# Fitting a nanobody to ribosomal protein eL30

The site on eL30, a protein of the large ribosomal subunit, mixes exposed hydrophobic side chains with polar and charged ones. A binder has to cover the greasy parts without stranding polar groups away from water or a hydrogen-bond partner.

The target sequence is: MAVKKQKKSTENINARLAMVMKSGKYCLGYKQTLKTLRAGKAKLVIIANNTPPLRKSEIEYYAMLAKTGVHHYNGNNIELGTACGKLFRVCTLSITDAGDSDIIRSMPSENA

The starting nanobody is: QVQLVESGGGLVQAGGSLRLSCAASGSDIKGKNVGWYRQAPGKQRELVAAILSEGPIYYGDFVKGRFTISRGNAKNTVYLQMNSLSVEDTAVYYCAAVLGEPSDDYEEYWGQGTQVTVSS

Folding the sequences together gives this model.
């Protein structure tokens, strides 16, 4: 799969997440992510690769209903949490305003 | 109401070592998520190391095995042992703690910072 080397925008997700944390609006965690999806505020949802299957399926379902993009992060919830600059695990998160980040525009996602 | 006070910063020669301490008062941080951040002039604050309540430890990629985070056994304290320091490690180092559940309500507490200066 040599063409996969061309996913540089996907490989830069951590930098784009850092920009969202600095200049944008977001909610971290399963409960808050569901809340933003139900309210129609979520613009992109990110799910860590070790999110429990039932929780992952539920988030995907609500994201489909809300027509919100879902990105499956290539890392576990520790890696996602620390990519957000946080001292805690993040299994799912929603971005409600990307601020100065191009993360929504640049990320391949489902449902969008 | 938690106060975090960093100590142990100072001037050190390249290749040297420092041990930073983060002492907490007002609430117990034993068993809480605690970490160290740093901010160099003109740069964004970056996570250096974290120790989670359930035990897992994270280090920033730039640490490369040189730093160790740990908890004090009998003290309400977290440490950062920094070895093999270089000029690039010059920054203000901040201790931070998270209280509460990250999924709902949480509070981040920050110390005032301690200066680490590494001279060549």
């Amino acid at each position: 799969m040599a063409v996969k080397k061309q996913k540089k925008s996907t490989e830069n997700i951590n930098a784009r997440l850092a920009m969202v944390m600095k200049s944008g609006k977001y909610c971290l965690g399963y409960k808050q992510t569901l809340k933003t999806l139900r309210a129609g505020k979520a613009k992109l949802v990110i799910i860590a690769n070790n999110t429990p299957p039932l929780r992952k399926s539920e988030i995907e379902y609500y994201a489909m209903l809300a027509k919100t993009g879902v990105h499956h992060y290539n890392g576990n919830n520790i890696e996602l949490g620390t990519a957000c600059g946080k001292l805690f695990r993040v299994c799912t998160l929603s971005i409600t305003d990307a601020g100065d980040s191009d993360i929504i525009r640049s990320m391949p996602s489902e449902n969008a | 109401q938690v106060q975090l006070v960093e100590s142990g910063g100072g001037l050190v020669q390249a290749g040297g070592s420092l041990r930073l301490s983060c002492a907490a008062s007002g609430s117990d941080i034993k068993g809480k998520n605690v970490g160290w951040y740093r901010q160099a002039p003109g740069k964004q604050r970056e996570l250096v190391a974290a120790i989670l309540s359930e035990g897992p430890i994270y280090y920033g990629d730039f640490v490369k095995g040189r730093f160790t985070i740990s908890r004090g056994n009998a003290k309400n304290t977290v440490y950062l042992q920094m070895n093999s320091l270089s000029v690039e490690d010059t920054a203000v180092y901040y201790c931070a703690a998270v209280l509460g559940e990250p999924s709902d309500d949480y509070e981040e507490y920050w110390g005032q910072g301690t200066q680490v200066t590494v001279s060549s």

Numbering runs sequentially along each chain, without an antibody scheme, and CDR1 to CDR3 are the nanobody's binding loops. Every structure and change in binding here is predicted, and none is measured. Each trial makes one mutation in the incumbent, the best design so far. The starting design has no reliable placement on the target, so its contacts cannot be assigned.

Trial 1. Binder Glu101 to Leu trades a negative charge in CDR3 for a hydrophobic branch. The modelled interface deteriorates. Neither version docks convincingly, so no contact explains the decline.

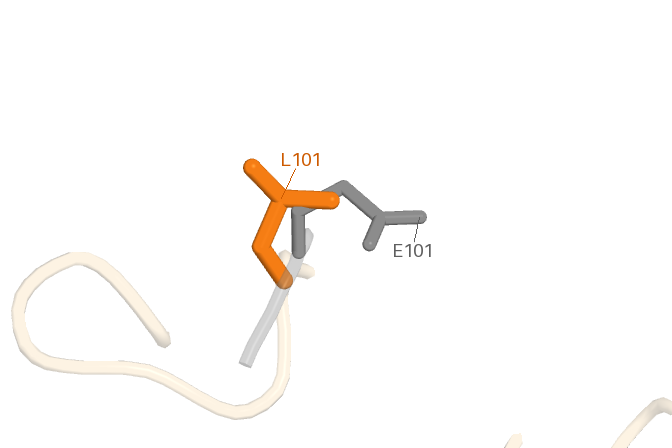
Glu101 to Leu, overlaid with the old side chain in gray and the new in orange; target residues, blue in other close-ups, are too distant to be drawn. The close-ups each come from a single predicted structure, whose polar contacts are dashed; the text goes by what most predictions agree on, which may be fewer bonds.

Trial 2. Also in CDR3, Tyr106 to Gly removes an aromatic ring. The modelled interface deteriorates, and placement stays uncertain. Glycine may cost packing surface or loosen the loop.

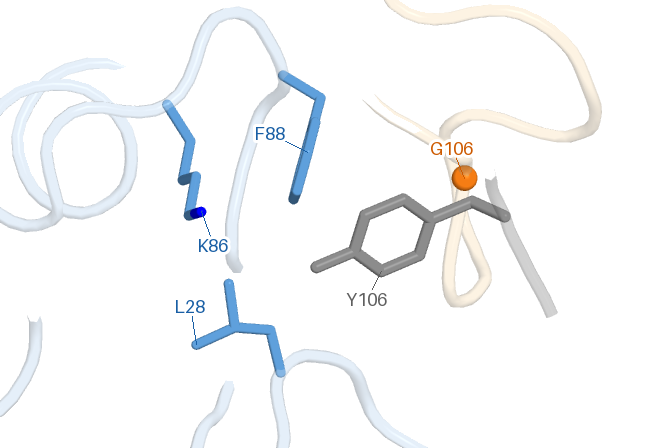
Tyr106 to Gly, with target Leu28, Lys86 and Phe88.

Trial 3. In CDR1, Asn33 to Val replaces an amide with a branched hydrocarbon. Again the modelled interface deteriorates. The amide's hydrogen bonding may matter, though neither design shows a trustworthy partner for it.

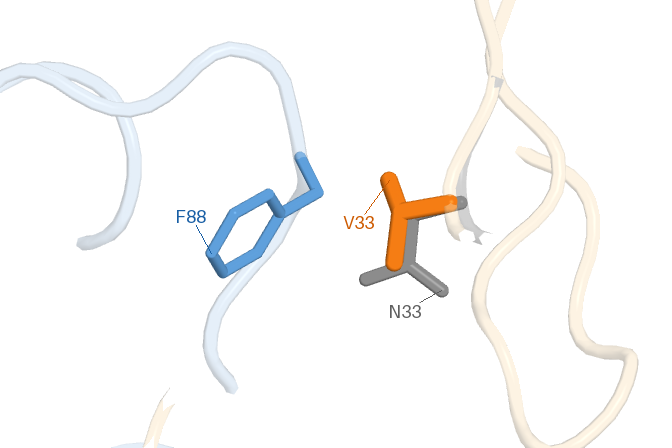
Asn33 to Val, overlaid on the variant's pose, with target Phe88.

Trial 4. Ser103 to Asn puts a larger polar group in CDR3. The modelled interface deteriorates, and with the binder still unsettled, the cause is unclear.

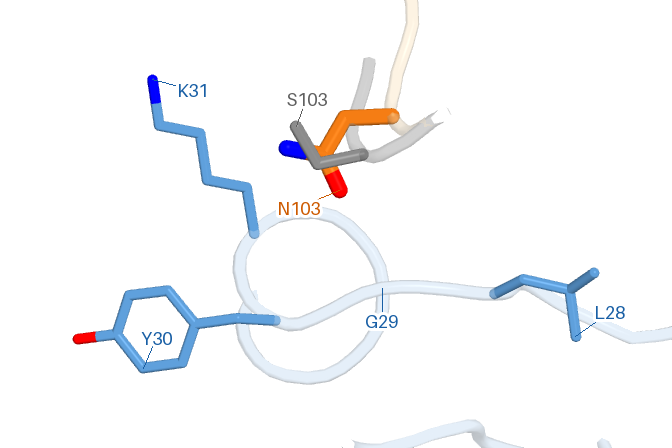
Ser103 to Asn, with target Leu28, Gly29, Tyr30 and Lys31.

Trial 5. Gly35 to Tyr adds a ring where CDR1 has no side chain. With it, the modelled interface deteriorates. Crowding is plausible, but no dependable structure confirms it.

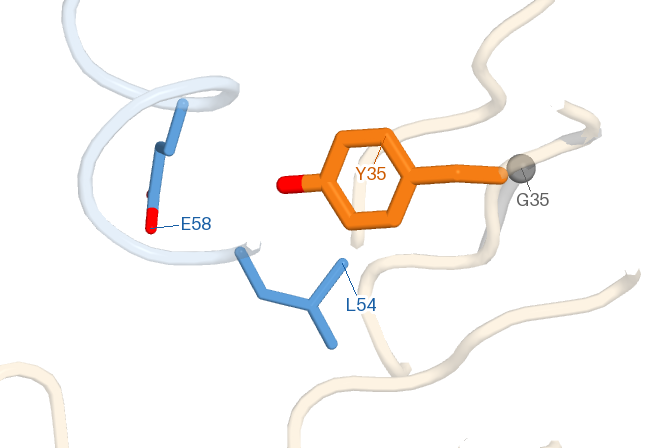
Gly35 to Tyr, overlaid on the variant's pose, with target Leu54 and Glu58.

Trial 6. In CDR2, Tyr58 to Arg exchanges a ring for a long, positively charged side chain. The modelled interface deteriorates and the docking remains unresolved. Arginine's reach or charge may suit this spot poorly.

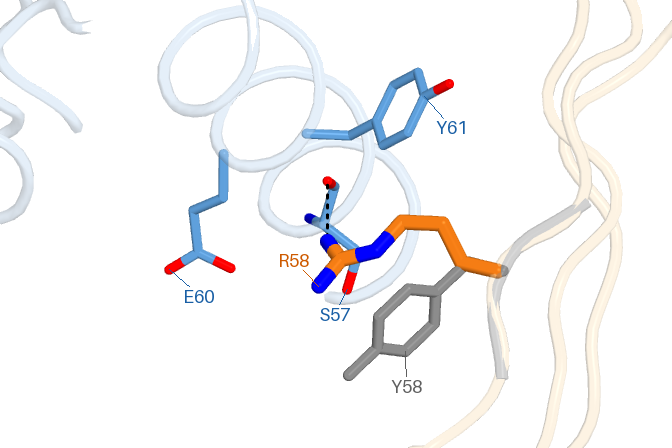
Tyr58 to Arg, overlaid on the variant's pose, with target Ser57, Glu60 and Tyr61.

Trial 7. Val34 to Trp greatly enlarges a CDR1 residue. The modelled interface holds about level, and the starting design remains the incumbent. The tryptophan only grazes target Leu87, probably too lightly to help.

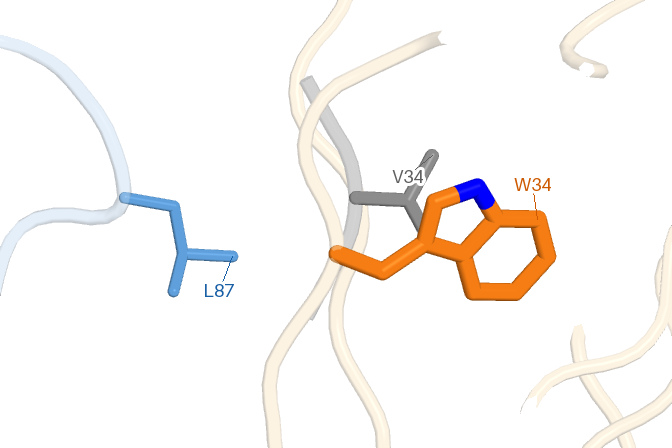
Val34 to Trp, with target Leu87.

Trial 8. Ala50 to Trp swaps a methyl group in CDR2 for a double ring. The modelled interface deteriorates. No clear binding arrangement emerges, so excess bulk is only a guess at the cause.

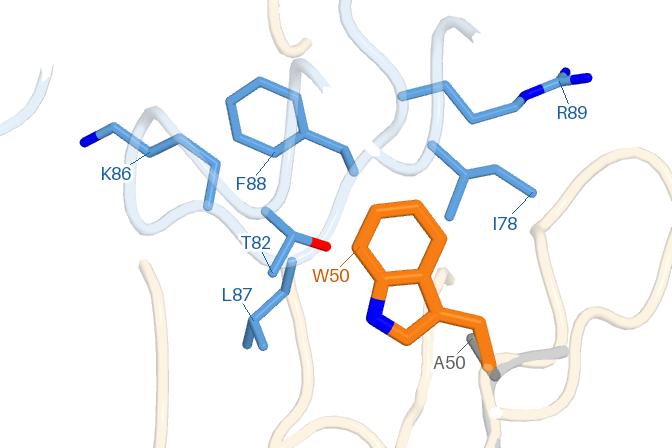
Ala50 to Trp, overlaid on the variant's pose, with target residues including Ile78, Thr82 and Leu87.

Trial 9. Tyr58 to Asn shortens this CDR2 residue, which has no assignable contacts, to a small amide. The modelled interface improves, and the variant becomes the incumbent. Asn58 hydrogen-bonds to Thr82 on a target helix and rests against it. A short, neutral side chain probably meets that threonine at a spacing that neither tyrosine nor arginine allows.

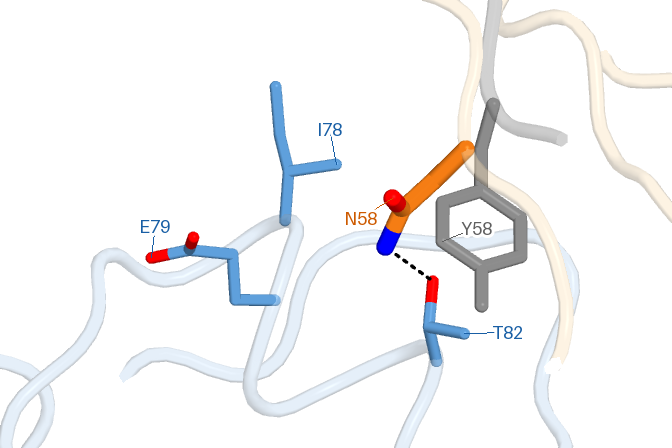
Tyr58 to Asn, with target Ile78, Glu79 and Thr82.

Trial 10. Glu101 to Leu is now made alongside Asn58, in a design where the glutamate has no consistent target contact. The modelled interface is essentially unchanged, so Glu101 stays. Leucine finds no steady partner either. The contrast with trial 1 suggests that a mutation's effect depends on the design around it.

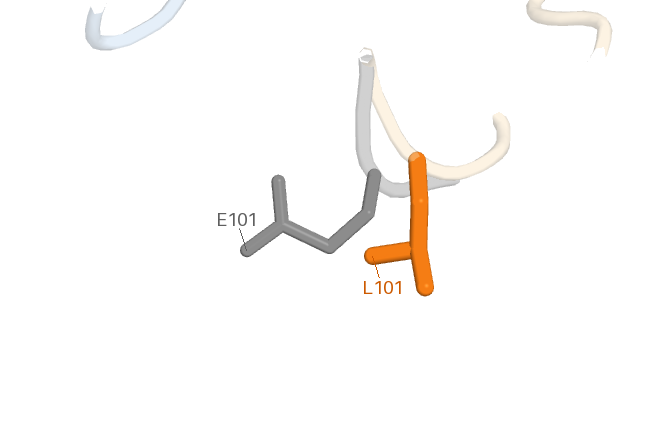
Glu101 to Leu, with no target residue near enough to draw.

Trial 11. Pro102 to Asp alters a CDR3 residue that lies against target Phe88. The modelled interface deteriorates sharply, and the binder loses its defined placement. Aspartate likely offers the aromatic ring a poor, charged neighbour while also removing proline's restraint on the loop.

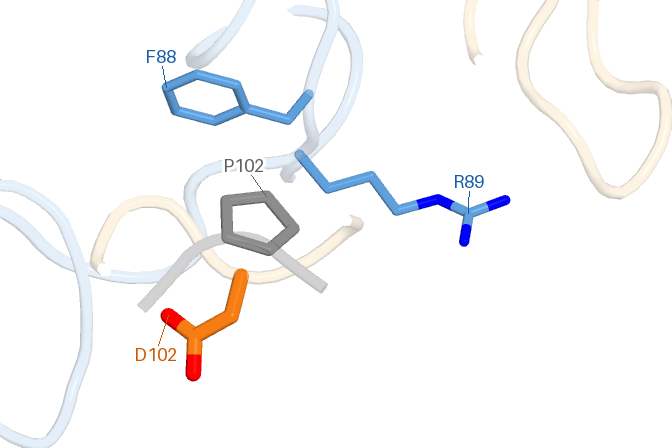
Pro102 to Asp, with target Phe88 and Arg89.

Trial 12. Gly35 to Tyr is tested in the current incumbent, whose glycine just brushes target Leu87. The modelled interface deteriorates, leaving no reliable pose. Declines in two backgrounds suggest there is little room here for a ring.

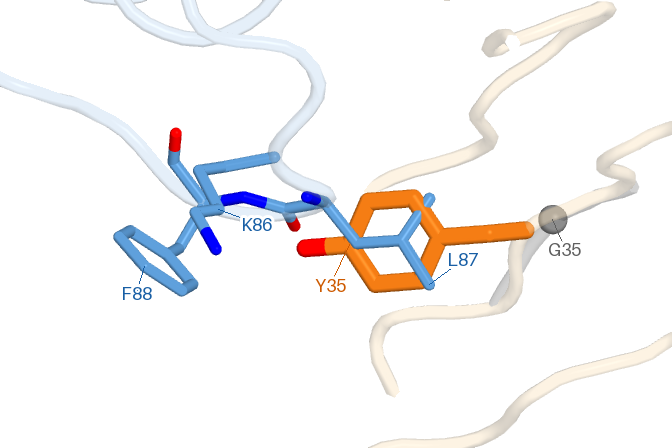
Gly35 to Tyr, laid onto the incumbent's pose, with target Lys86, Leu87 and Phe88.

Trial 13. Pro102 to Trp replaces the proline touching target Phe88 with a large aromatic. Here the modelled interface deteriorates, and the docking becomes uncertain. Hydrophobicity alone seems insufficient, and proline's compact shape or stiffness may count too.

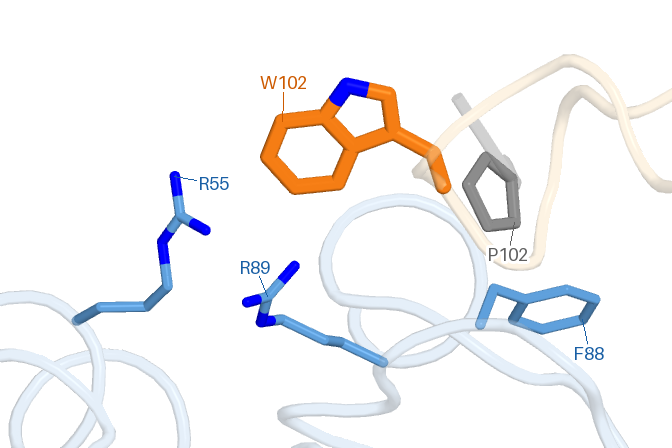
Pro102 to Trp, laid onto the incumbent's pose, with target Arg55, Phe88 and Arg89.

Trial 14. Asp104 to Gln lengthens and neutralizes a CDR3 residue that touches and hydrogen-bonds to target Gln32. The modelled interface improves, and Gln104 joins Asn58 in the incumbent. The glutamine bonds instead to the backbone of target Tyr26, while binder Asn58 loses its packing against Thr82. Extra reach, with an amide that can both donate and accept hydrogen bonds, may explain the gain.

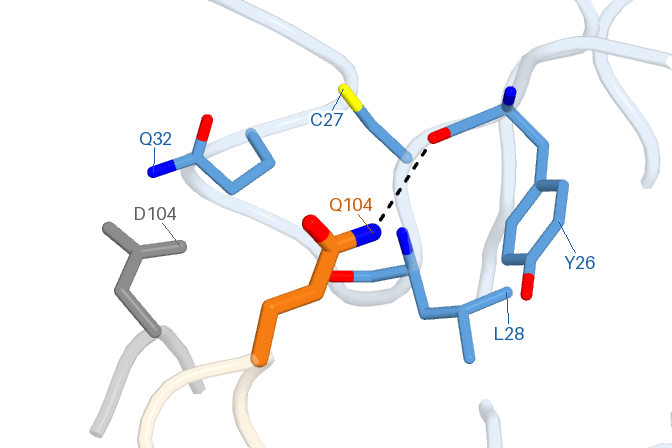
Asp104 to Gln, with target Tyr26, Cys27, Leu28 and Gln32.

Trial 15. Pro102 to Ala puts a methyl group where the proline ring meets target Phe88. The modelled interface deteriorates. Alanine still contacts Phe88, so a lost partner is not the explanation. All three substitutions here fit the idea that proline holds CDR3 in a useful shape.

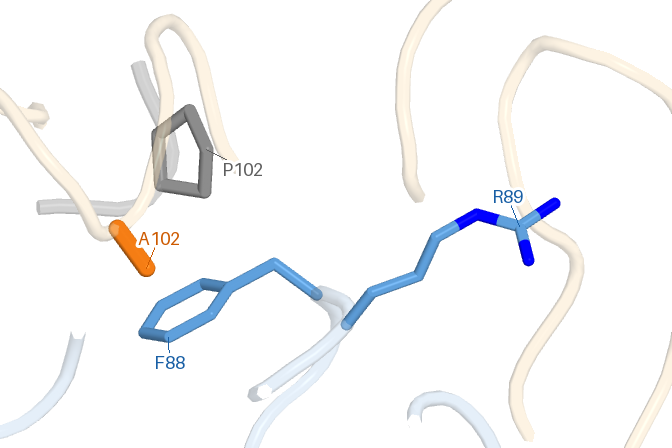
Pro102 to Ala, with target Phe88 and Arg89.

Trial 16. Asn33 to Ile changes a CDR1 residue that leans on target Leu87 and hydrogen-bonds to its backbone. The modelled interface deteriorates severely, with no convincing placement left. Like valine in trial 3, isoleucine has no side-chain group for that bond, which is the likely cost.

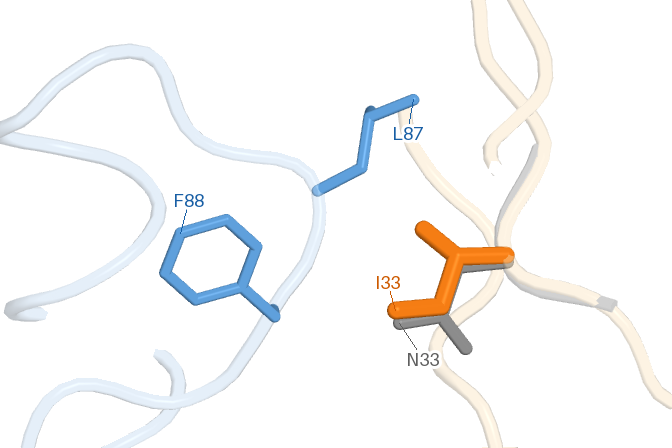
Asn33 to Ile, laid onto the incumbent's pose, with target Leu87 and Phe88.

Trial 17. Leu52 to Phe brings an aromatic ring to a CDR2 position that contacts target Ile78 and Arg89. The modelled interface improves greatly, and the mutation is kept. Phe52 retains both partners and adds target Thr82, Leu87 and Phe88, although binder Asn58 no longer sits against Ile78. The broad, flat ring appears to bridge the target's helix and neighbouring loop more fully than leucine does.

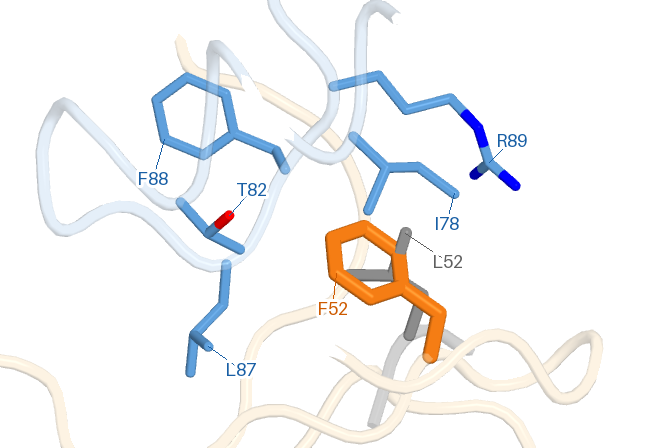
Leu52 to Phe, with target Ile78, Thr82, Leu87, Phe88 and Arg89.

The best design overall combines Tyr58 to Asn, Asp104 to Gln and Leu52 to Phe. Its modelled interface is far better than that of the start and is predicted with confidence.

Its sequence is: QVQLVESGGGLVQAGGSLRLSCAASGSDIKGKNVGWYRQAPGKQRELVAAIFSEGPINYGDFVKGRFTISRGNAKNTVYLQMNSLSVEDTAVYYCAAVLGEPSQDYEEYWGQGTQVTVSS

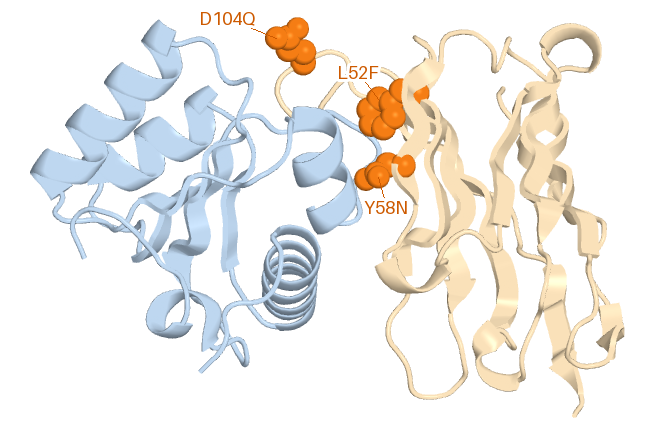
The final complex, with the target in pale blue, the binder in pale orange and the mutated side chains as orange spheres.

The predictions favor a binder that covers the target's helix at Ile78 and Thr82 and its loop from Gly85 to Arg89. An aromatic ring at binder position 52 spans both. Around it, binder Val98 meets target Leu87, while Glu101, Pro102 and Tyr106 gather on target Phe88. Binder Pro56 covers target Ile78, and framework Leu47 lies against target Thr82 and Gly85.

They also favor well-placed polar groups: short amides at binder positions 33 and 58, for the target's Leu87 backbone and Thr82 respectively. Glutamine is preferred to aspartate at 104, though its bond to Tyr26 is not among the final design's contacts. Binder Tyr37 bonds to the target's Gly85 backbone, and binder Glu54 forms a salt bridge with target Arg89, but no trial tests either.

For predicted binding, the changes to avoid are hydrophobic branches at 33, large rings at 35 or 50, tyrosine or arginine at 58, and replacing Pro102. Asparagine at 103 and glycine at 106 are also disfavored, though tested only in the starting design. The models reward added bulk where it reaches more of the target, and compact amides where a hydrogen-bond partner lies close by.